# An antibody Fv against an RNA polymerase alpha domain protein

The starting design was an antibody Fv whose heavy chain (HC) and light chain (LC) loops sat across a patch of helices and loops on its target, an RNA polymerase alpha subunit C-terminal domain-containing protein from the Terrabacteria group.

Starting design: VH: QVQLVQSGAEVKKPGASVKVSCKASGYTFLDDDIEWVRQAPRQGLEWMGEILIGINLTRLNQKFKDRVTMTRDTSTSTVYMELSSLRSEDTAVYYCARENSYDVIDYWGQGTLVTVSS VL: DIVMTQTPLSLSVTPGQPASISCRSSQSVLTGSGTNYLYWYLHKPGQPPQLLIYEASNRASGVPDRFSGSGSGTDFTLKISRVEAEDVGVYYCMQGLEPPFTFGGGTKVEIK

Target: MTEANSGHPFPPGMSRPALQALEVAGITSLEDIARHSEAELLKLHGFGPKSIRILRPALEQIGLAFAESGKKR

The two are predicted to dock like this:
């Protein structure tokens, strides 16, 4: 399946510091975001609470949610 | 350089609505967000909600339920906050404030006094 | 909701003397990045609130170095090393981690 290597892009409104933090962490899609808990993502320098407020509705729109704390894929 | 200019004072009766404007300048309007905070006489500061400008999404303090609407006009770089079904306890100074891309509320408008009296 | 508790409610300070204001949150405002989403504002009569300190300890642009913030997690302090007449007003802490964003009850600082 060609879509196995693609994911949903980040929504508009993400700040430059947050996008840089995600890029450094190798997180490039909403599916990647969903493999992490909110607490794990907030460990990233530049990724703050505003990013959580933007990403949560974007994840919900495609049937995803942040992972539970302590889980990794 | 960053400036938020709000509309003037309003006097309203209970049950009416008020719409306060907040015109932004000195930064890229779509890149940052607007918070609304009020202060009743002899009271502290109370967060009412926010509008995430770039995606046109609002997050409201649950205390205000369905009484608050926030909108933006990107052509004039202006945000509006409308509070409906006004009560006397809604008498307050209403502030808009910018939240920058580092999650800091750094610049505030001059405030808009809304007086609700019978 | 995260409750912010400020003490004291008011201070009357001799000019040139230090002042200290405490703020405690009902939940930690520290994230794993090491960032505390804790802010201090000064509200002078007739003016909008002014940002003094962001992320617990960083002075905002143009804020004199006599203002300093410290603390982490749930317990925070704002210090003014030498209170000046222009420092009169009500000081508020705020948490910006989780909506609804919440303020402390305020600390009125005045000159005696």
């Amino acid at each position: 399946m060609t879509e196995a290597n693609s994911g949903h892009p980040f929504p508009p409104g993400m700040s430059r510091p947050a996008l840089q933090a995600l890029e450094v962490a190798g997180i490039t899609s909403l599916e990647d975001i969903a493999r992490h808990s909110e607490a794990e993502l907030l460990k990233l320098h530049g990724f703050g609470p505003k990013s959580i407020r933007i990403l949560r509705p974007a994840l919900e729109q495609i049937g995803l949610a942040f992972a539970e704390s302590g889980k990794k894929r | 350089q960053v400036q938020l200019v709000q509309s003037g004072a309003e006097v309203k009766k209970p049950g009416a609505s008020v719409k306060v404007s907040c015109k932004a300048s000195g930064y890229t309007f779509l890149d940052d967000d607007i918070e609304w905070v009020r202060q009743a006489p002899r009271q502290g500061l109370e967060w009412m909600g926010e509008i995430l400008i770039g995606i046109n999404l609002t997050r409201l303090n649950q205390k205000f339920k369905d009484r608050v609407t926030m909108t933006r006009d990107t052509s004039t770089s202006t945000v509006y906050m409308e509070l409906s079904s006004l009560r006397s306890e809604d008498t307050a100074v209403y502030y808009c404030a910018r939240e920058n891309s580092y999650d800091v509320i750094d610049y505030w408008g001059q405030g808009t006094l809304v007086t609700v009296s019978s | 909701d995260i409750v912010m508790t400020q003490t004291p409610l008011s201070l009357s300070v001799t000019p040139g003397q230090p002042a200290s204001i405490s703020c405690r949150s009902s939940q930690s405002v520290l994230t794993g990045s090491g960032t505390n989403y804790l802010y201090w504002y000064l509200h002078k009569p007739g003016q909008p609130p002014q940002l003094l300190i962001y992320e617990a300890s960083n002075r905002a642009s143009g804020v004199p170095d006599r203002f300093s913030g410290s603390g982490s997690g749930t317990d925070f302090t704002l210090k003014i090393s030498r209170v000046e007449a222009e420092d009169v007003g009500v000081y508020y802490c705020m948490q910006g981690l989780e909506p609804p964003f919440t303020f402390g009850g305020g600390t009125k600082v005045e000159i005696k």

Every structure was computed, as was every verdict on whether a swap helped, hurt or preserved binding; nothing was measured. Numbering is sequential along each chain, and residues marked HC or LC belong to the antibody.

The HC presented acids to two basic target residues: HC Asp33 formed a salt bridge with Lys50, while HC Glu50 and Glu99 paired with Arg53. The first LC loop lay against target Leu42, Lys43 and Pro49. Each variant was made from, and compared with, the best design so far, the incumbent.

## The loops around target Leu42, Pro49 and Lys50

The first variant combined HC N100Q with LC G32N, and its predicted effect was negative. The backbone of HC Asn100 had hydrogen-bonded to target Lys50, while LC Gly32 had grazed Leu42 and Lys43. The new complex could not be modelled reliably, and neither swap could be singled out here.

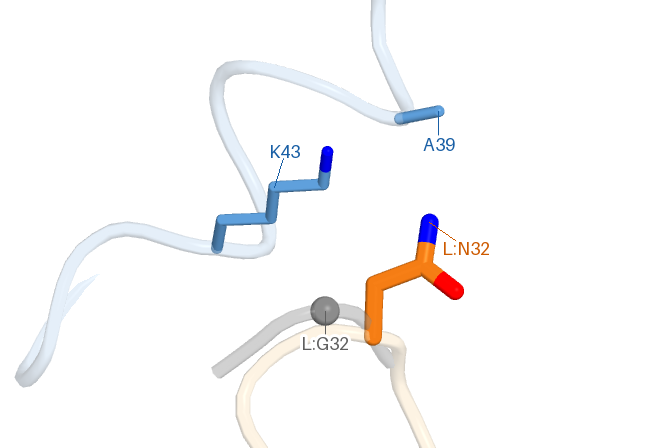
LC G32N is shown near target Ala39 and Lys43, with the old residue gray, the new one orange and the target blue. Throughout, dashed lines are the polar contacts of just the one model drawn; the description keeps to bonds found in a majority of the models.

Pairing HC N100D with LC Y37N also had a negative predicted effect. An acid replaced the amide beside target Lys50, and CDR-L1 lost the ring that had rested on Pro49. Aromatic rings pack well against proline, so that loss may have mattered, but the variant's placement was uncertain.

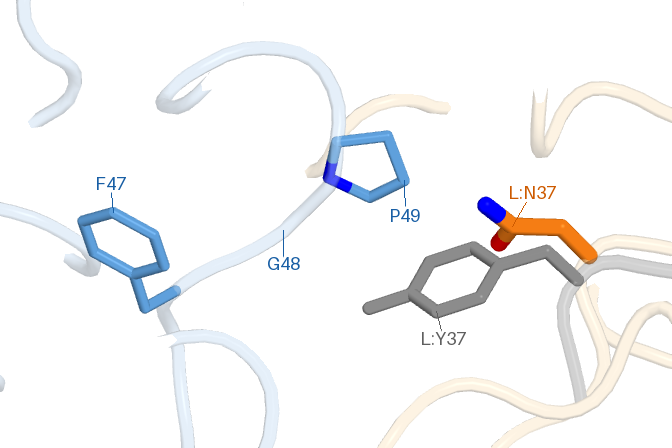
LC Y37N is shown with target Phe47, Gly48 and Pro49.

For HC L52D with LC Y37F, the prediction was negative. HC Leu52, in CDR-H2, had lightly touched target Arg53 and Ile54. A charge beside that isoleucine could have been costly, as could losing the tyrosine hydroxyl near Pro49. No dependable structure emerged to distinguish these ideas.

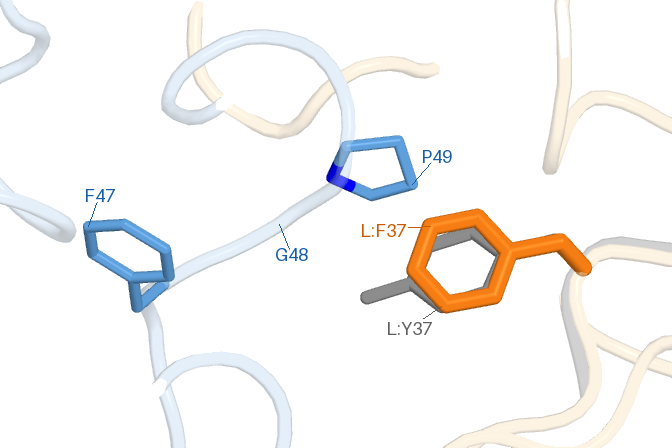
LC Y37F is overlaid on the earlier pose beside target Phe47, Gly48 and Pro49.

LC L97G, alone, came out negative in the prediction. This CDR-L3 leucine had only brushed target Pro49, which hardly explained the result. Glycine may have loosened the loop, although the model was too uncertain to show it.

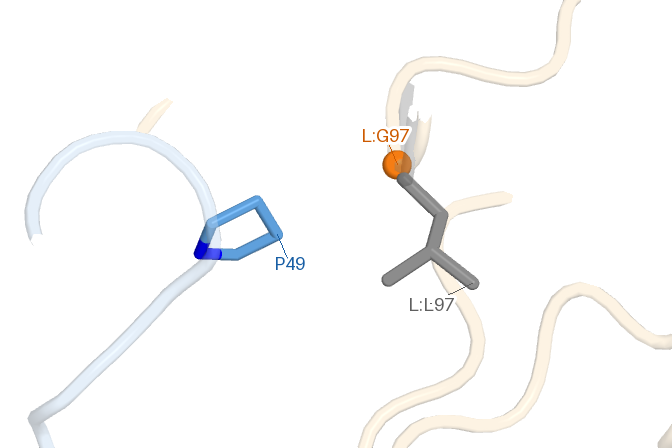
LC L97G is overlaid on the earlier pose beside target Pro49.

The predicted effect of LC Y37V was negative too. This time the tyrosine on target Pro49 was replaced with nothing else changed. The new contacts were unresolved, but a short, branched valine probably could not supply the ring's reach or flat face.

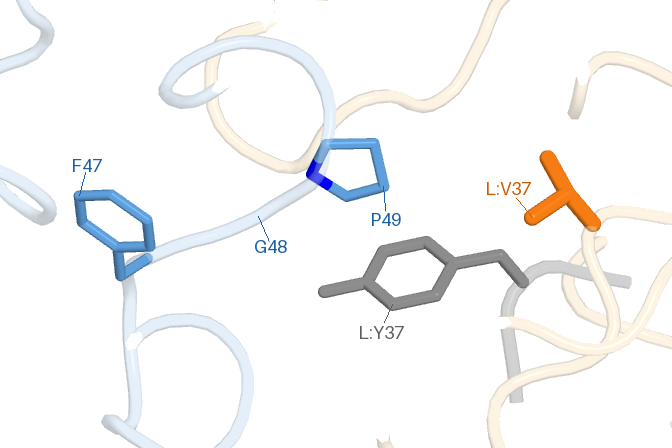
LC Y37V appears with target Phe47, Gly48 and Pro49.

LC T31V gave a negative predicted effect. The CDR-L1 threonine had leaned on target Leu42, and no trustworthy arrangement was found with valine. The two side chains are nearly the same shape, which suggested that the hydroxyl mattered even beside a nonpolar partner.

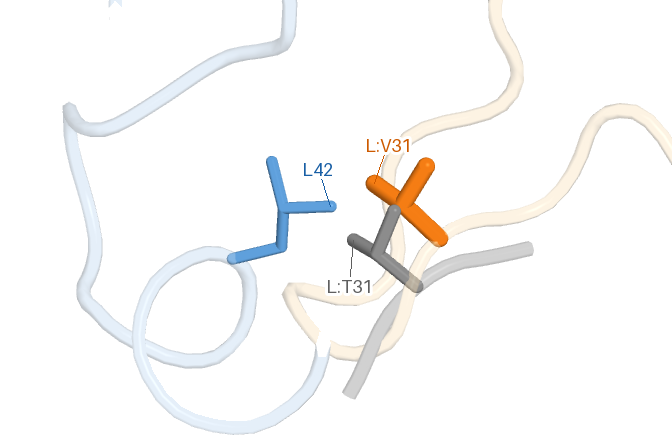
LC T31V appears beside target Leu42.

Tried by itself, HC N100Q had a negative predicted effect. The original CDR-H3 bond to target Lys50 used backbone atoms, which glutamine also has. With the variant's binding mode unsettled, the contacts did not explain why one extra methylene hurt.

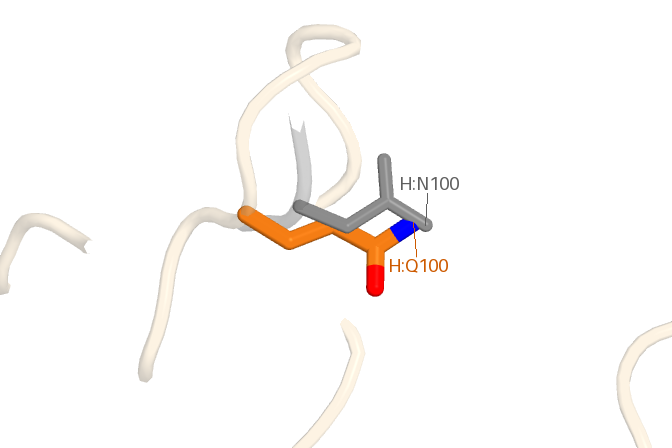
HC N100Q is shown with no target residue near enough to draw.

Together, LC S33W and LC L97S were negative in predicted effect. LC Ser33 had shared a backbone-to-backbone hydrogen bond with target Leu42 and nestled against Lys43. Tryptophan might have crowded that close approach, but the complex was poorly defined, and losing LC Leu97 had already been unfavorable in another variant.

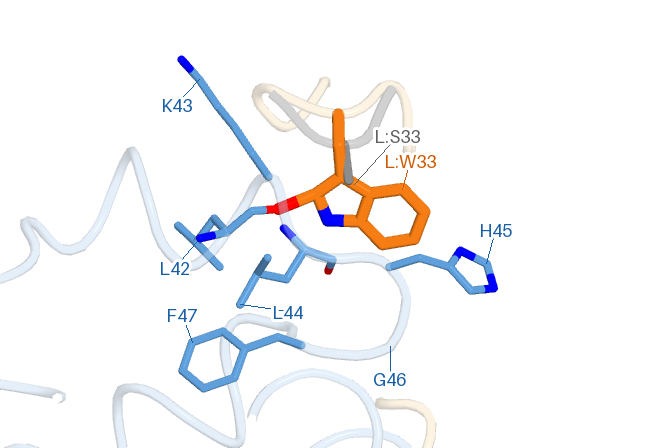
LC S33W is shown along the target stretch from Leu42 to Phe47.

## Target Arg53 and the flanks of the site

LC P99L had a positive predicted effect and displaced the starting design as the incumbent. This CDR-L3 position lay against target Arg53 both before and after, and HC Glu99 gained packing against Lys50. A longer, more flexible leucine may have fitted the arginine's aliphatic stem better, or removing proline may have let the loop settle.

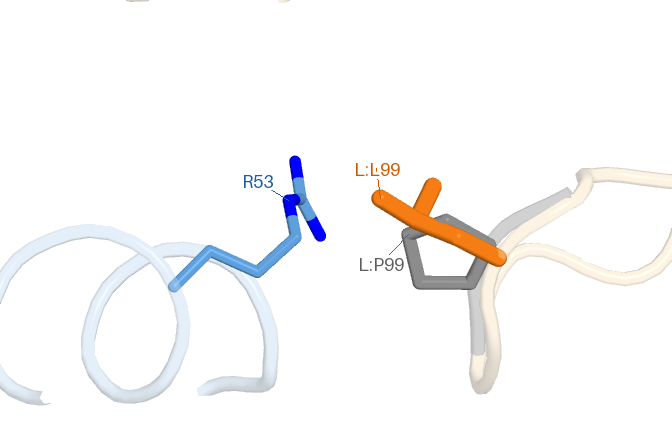
LC P99L appears beside target Arg53.

On that background, the predicted effect of LC G32I was strongly negative. Glycine had just skimmed target Leu42 and Lys43, and with isoleucine the antibody could not be placed with confidence. CDR-L1 plausibly needed glycine's small size or backbone freedom, a reading consistent with the earlier variant carrying asparagine there.

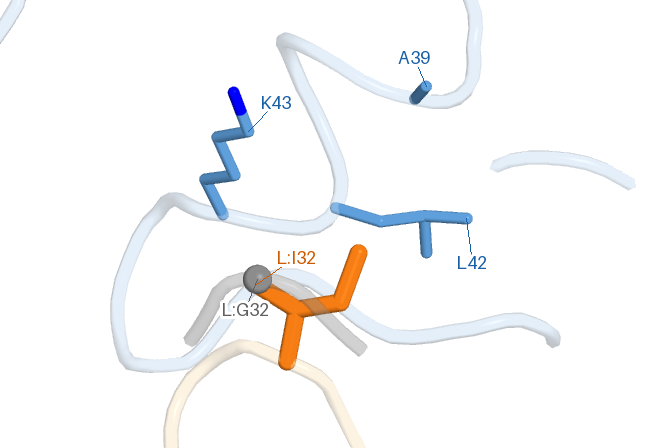
LC G32I is shown with target Ala39, Leu42 and Lys43.

HC L57V and HC N100T arrived together with a positive predicted effect, and both were carried forward. Valine kept the CDR-H2 contact with target Pro57, and threonine kept the backbone bond to Lys50. These beta-branched residues may have steadied their loops, but the unchanged contacts gave no explanation, and neither swap could take the credit alone.

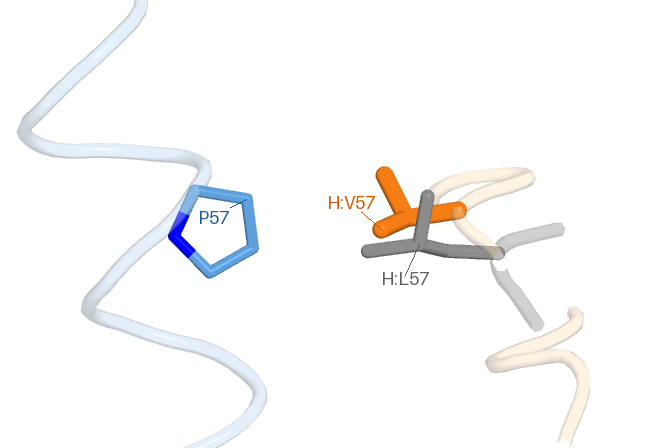
HC L57V appears beside target Pro57.

## The first loop of each chain

With HC D33S the predicted effect was positive, and this variant became the incumbent. The CDR-H1 aspartate had packed against target Lys50 and formed a salt bridge with it; serine made a hydrogen bond instead. HC Tyr102 also lost its contact with target Pro17. With HC Glu99 and Asp103 already around the lysine, a neutral partner may have eased the crowding of like charges.

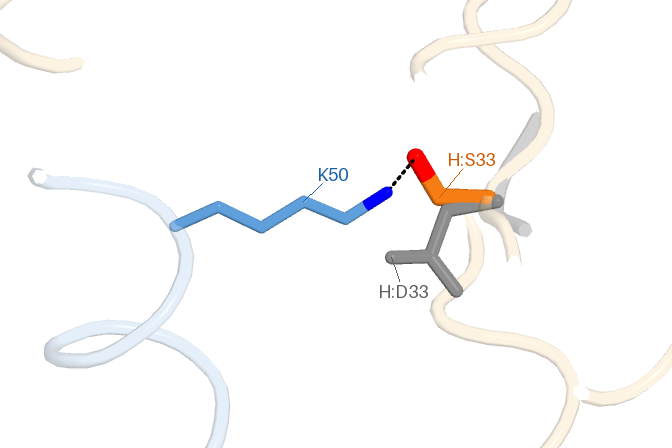
HC D33S appears beside target Lys50.

LC S33A was predicted to be neutral, so serine stayed. Alanine preserved the backbone hydrogen bonds to target Leu42 and His45, both present in the incumbent, and rested against His45 as well as Lys43. The hydroxyl seemed dispensable where the main chain did the bonding.

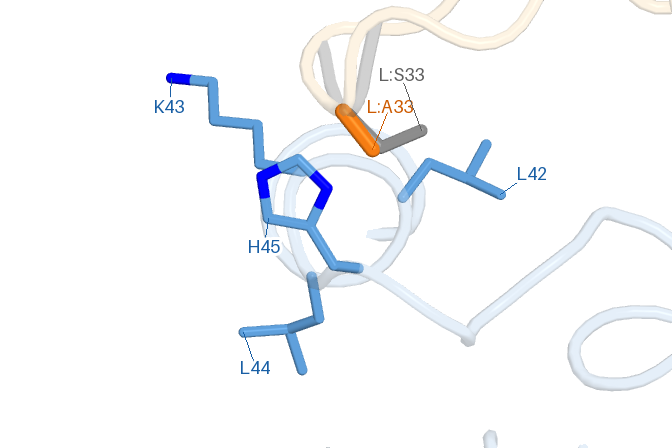
LC S33A is shown with target Leu42, Lys43, Leu44 and His45.

## Along CDR-H3

HC S101D produced a large negative predicted effect. Aspartate still lay against target Ser15, as serine had, but Lys50 lost its hydrogen bond to HC Ser33 and gained a salt bridge with HC Asp32. HC Tyr102 also regained target Pro17. Another charge in an already acidic loop may have disturbed the arrangement around the lysine, outweighing the added contacts.

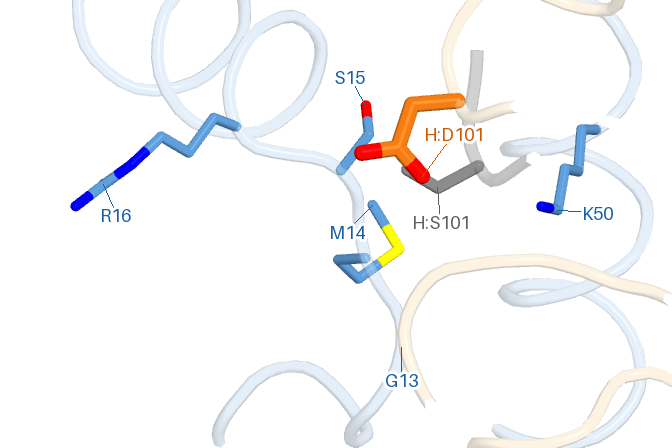
HC S101D is shown with target Gly13, Met14, Ser15, Arg16 and Lys50.

Combining HC T100M with LC G96M made no appreciable predicted difference, and the incumbent stood. HC Met100 retained the backbone bond to target Lys50, LC Met96 remained at the fringe of Pro49, and HC Asp103 gained a salt bridge to Arg53. The swaps could have offset each other, but methionine's acceptance argued against length alone as glutamine's earlier problem.

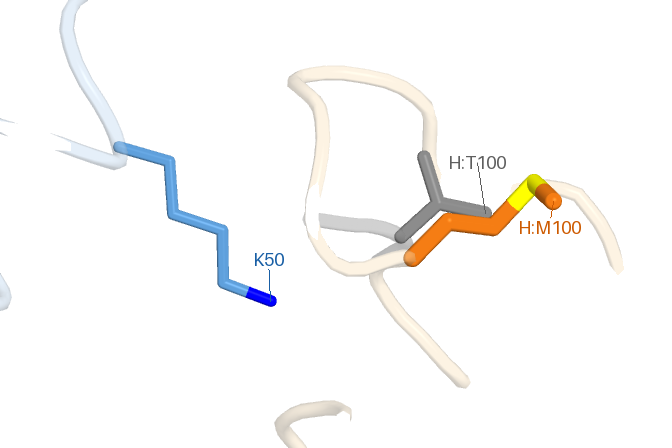
HC T100M appears beside target Lys50.

For HC E99Y with LC G96W, the predicted effect was sharply negative. HC Glu99 had engaged target Lys50 through packing and a backbone bond, and Arg53 through a salt bridge. No credible model of the new complex emerged. Losing that charge was a plausible cause, but so was introducing two bulky rings near the center of the site.

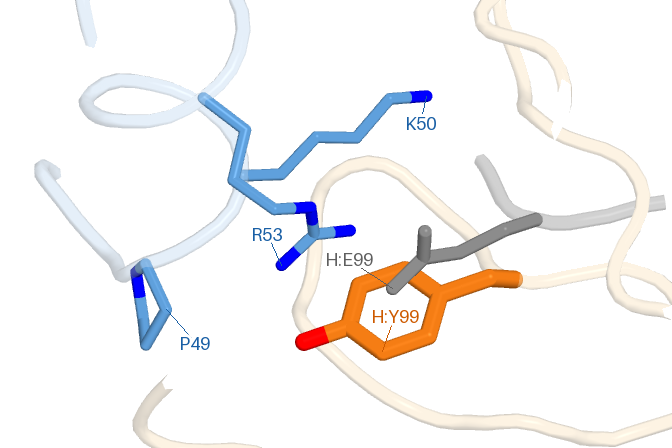
HC E99Y is shown with target Pro49, Lys50 and Arg53.

HC Y102N was neutral in predicted effect and was not kept. Tyrosine had made only glancing contact with target Ser15, whereas asparagine hydrogen-bonded to it. At the rim of an interface, such a bond may do little more than replace one with water.

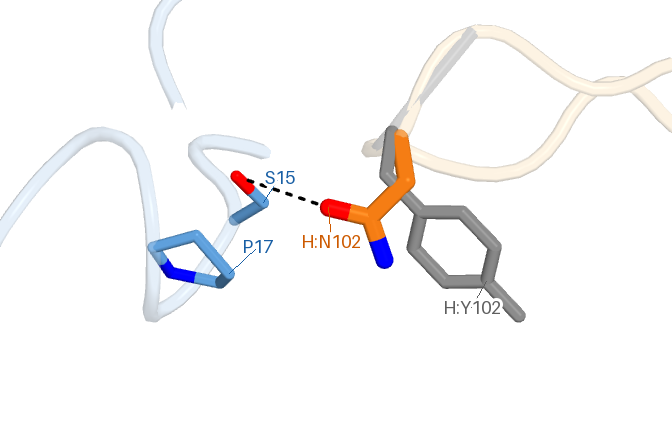
HC Y102N appears with target Ser15 and Pro17.

## The whole interface

The best design carried LC P99L with HC D33S, L57V and N100T, and its predicted binding was far better than that of the start.

Final design: VH: QVQLVQSGAEVKKPGASVKVSCKASGYTFLDDSIEWVRQAPRQGLEWMGEILIGINVTRLNQKFKDRVTMTRDTSTSTVYMELSSLRSEDTAVYYCARETSYDVIDYWGQGTLVTVSS VL: DIVMTQTPLSLSVTPGQPASISCRSSQSVLTGSGTNYLYWYLHKPGQPPQLLIYEASNRASGVPDRFSGSGSGTDFTLKISRVEAEDVGVYYCMQGLELPFTFGGGTKVEIK

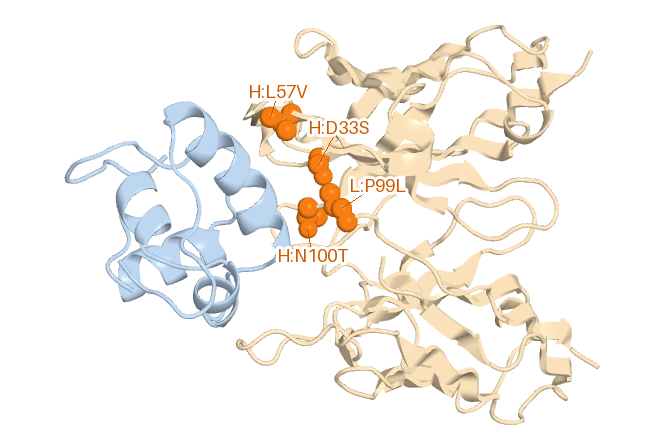
The final complex is shown with the target pale blue, the antibody pale orange and the side chains that differ from the start as orange spheres.

The predictions favored a binder built around target Lys50 and Arg53. The arginine took salt bridges from HC Glu50 and Glu99, with nonpolar cover from HC Leu52 and LC Leu99 and Phe101. The lysine was held by HC Asp103, the backbones of HC Glu99 and Thr100, and a small neutral hydrogen-bonding partner at HC 33.

Around that center, they favored tyrosine at LC 37 against target Pro49, and aliphatic residues at HC 55 and 57 against Pro12, Ile54 and Pro57. Beside target Leu42 and Lys43, they preferred threonine at LC 31, glycine at LC 32 and a small residue at LC 33.

They disfavored bulk at the tip of CDR-L1, an acid at HC 101, glutamine at HC 100 and trimming LC Leu97, as well as paired aromatics at HC 99 and LC 96. Even on this basic patch, an extra salt bridge was no guarantee of better predicted binding.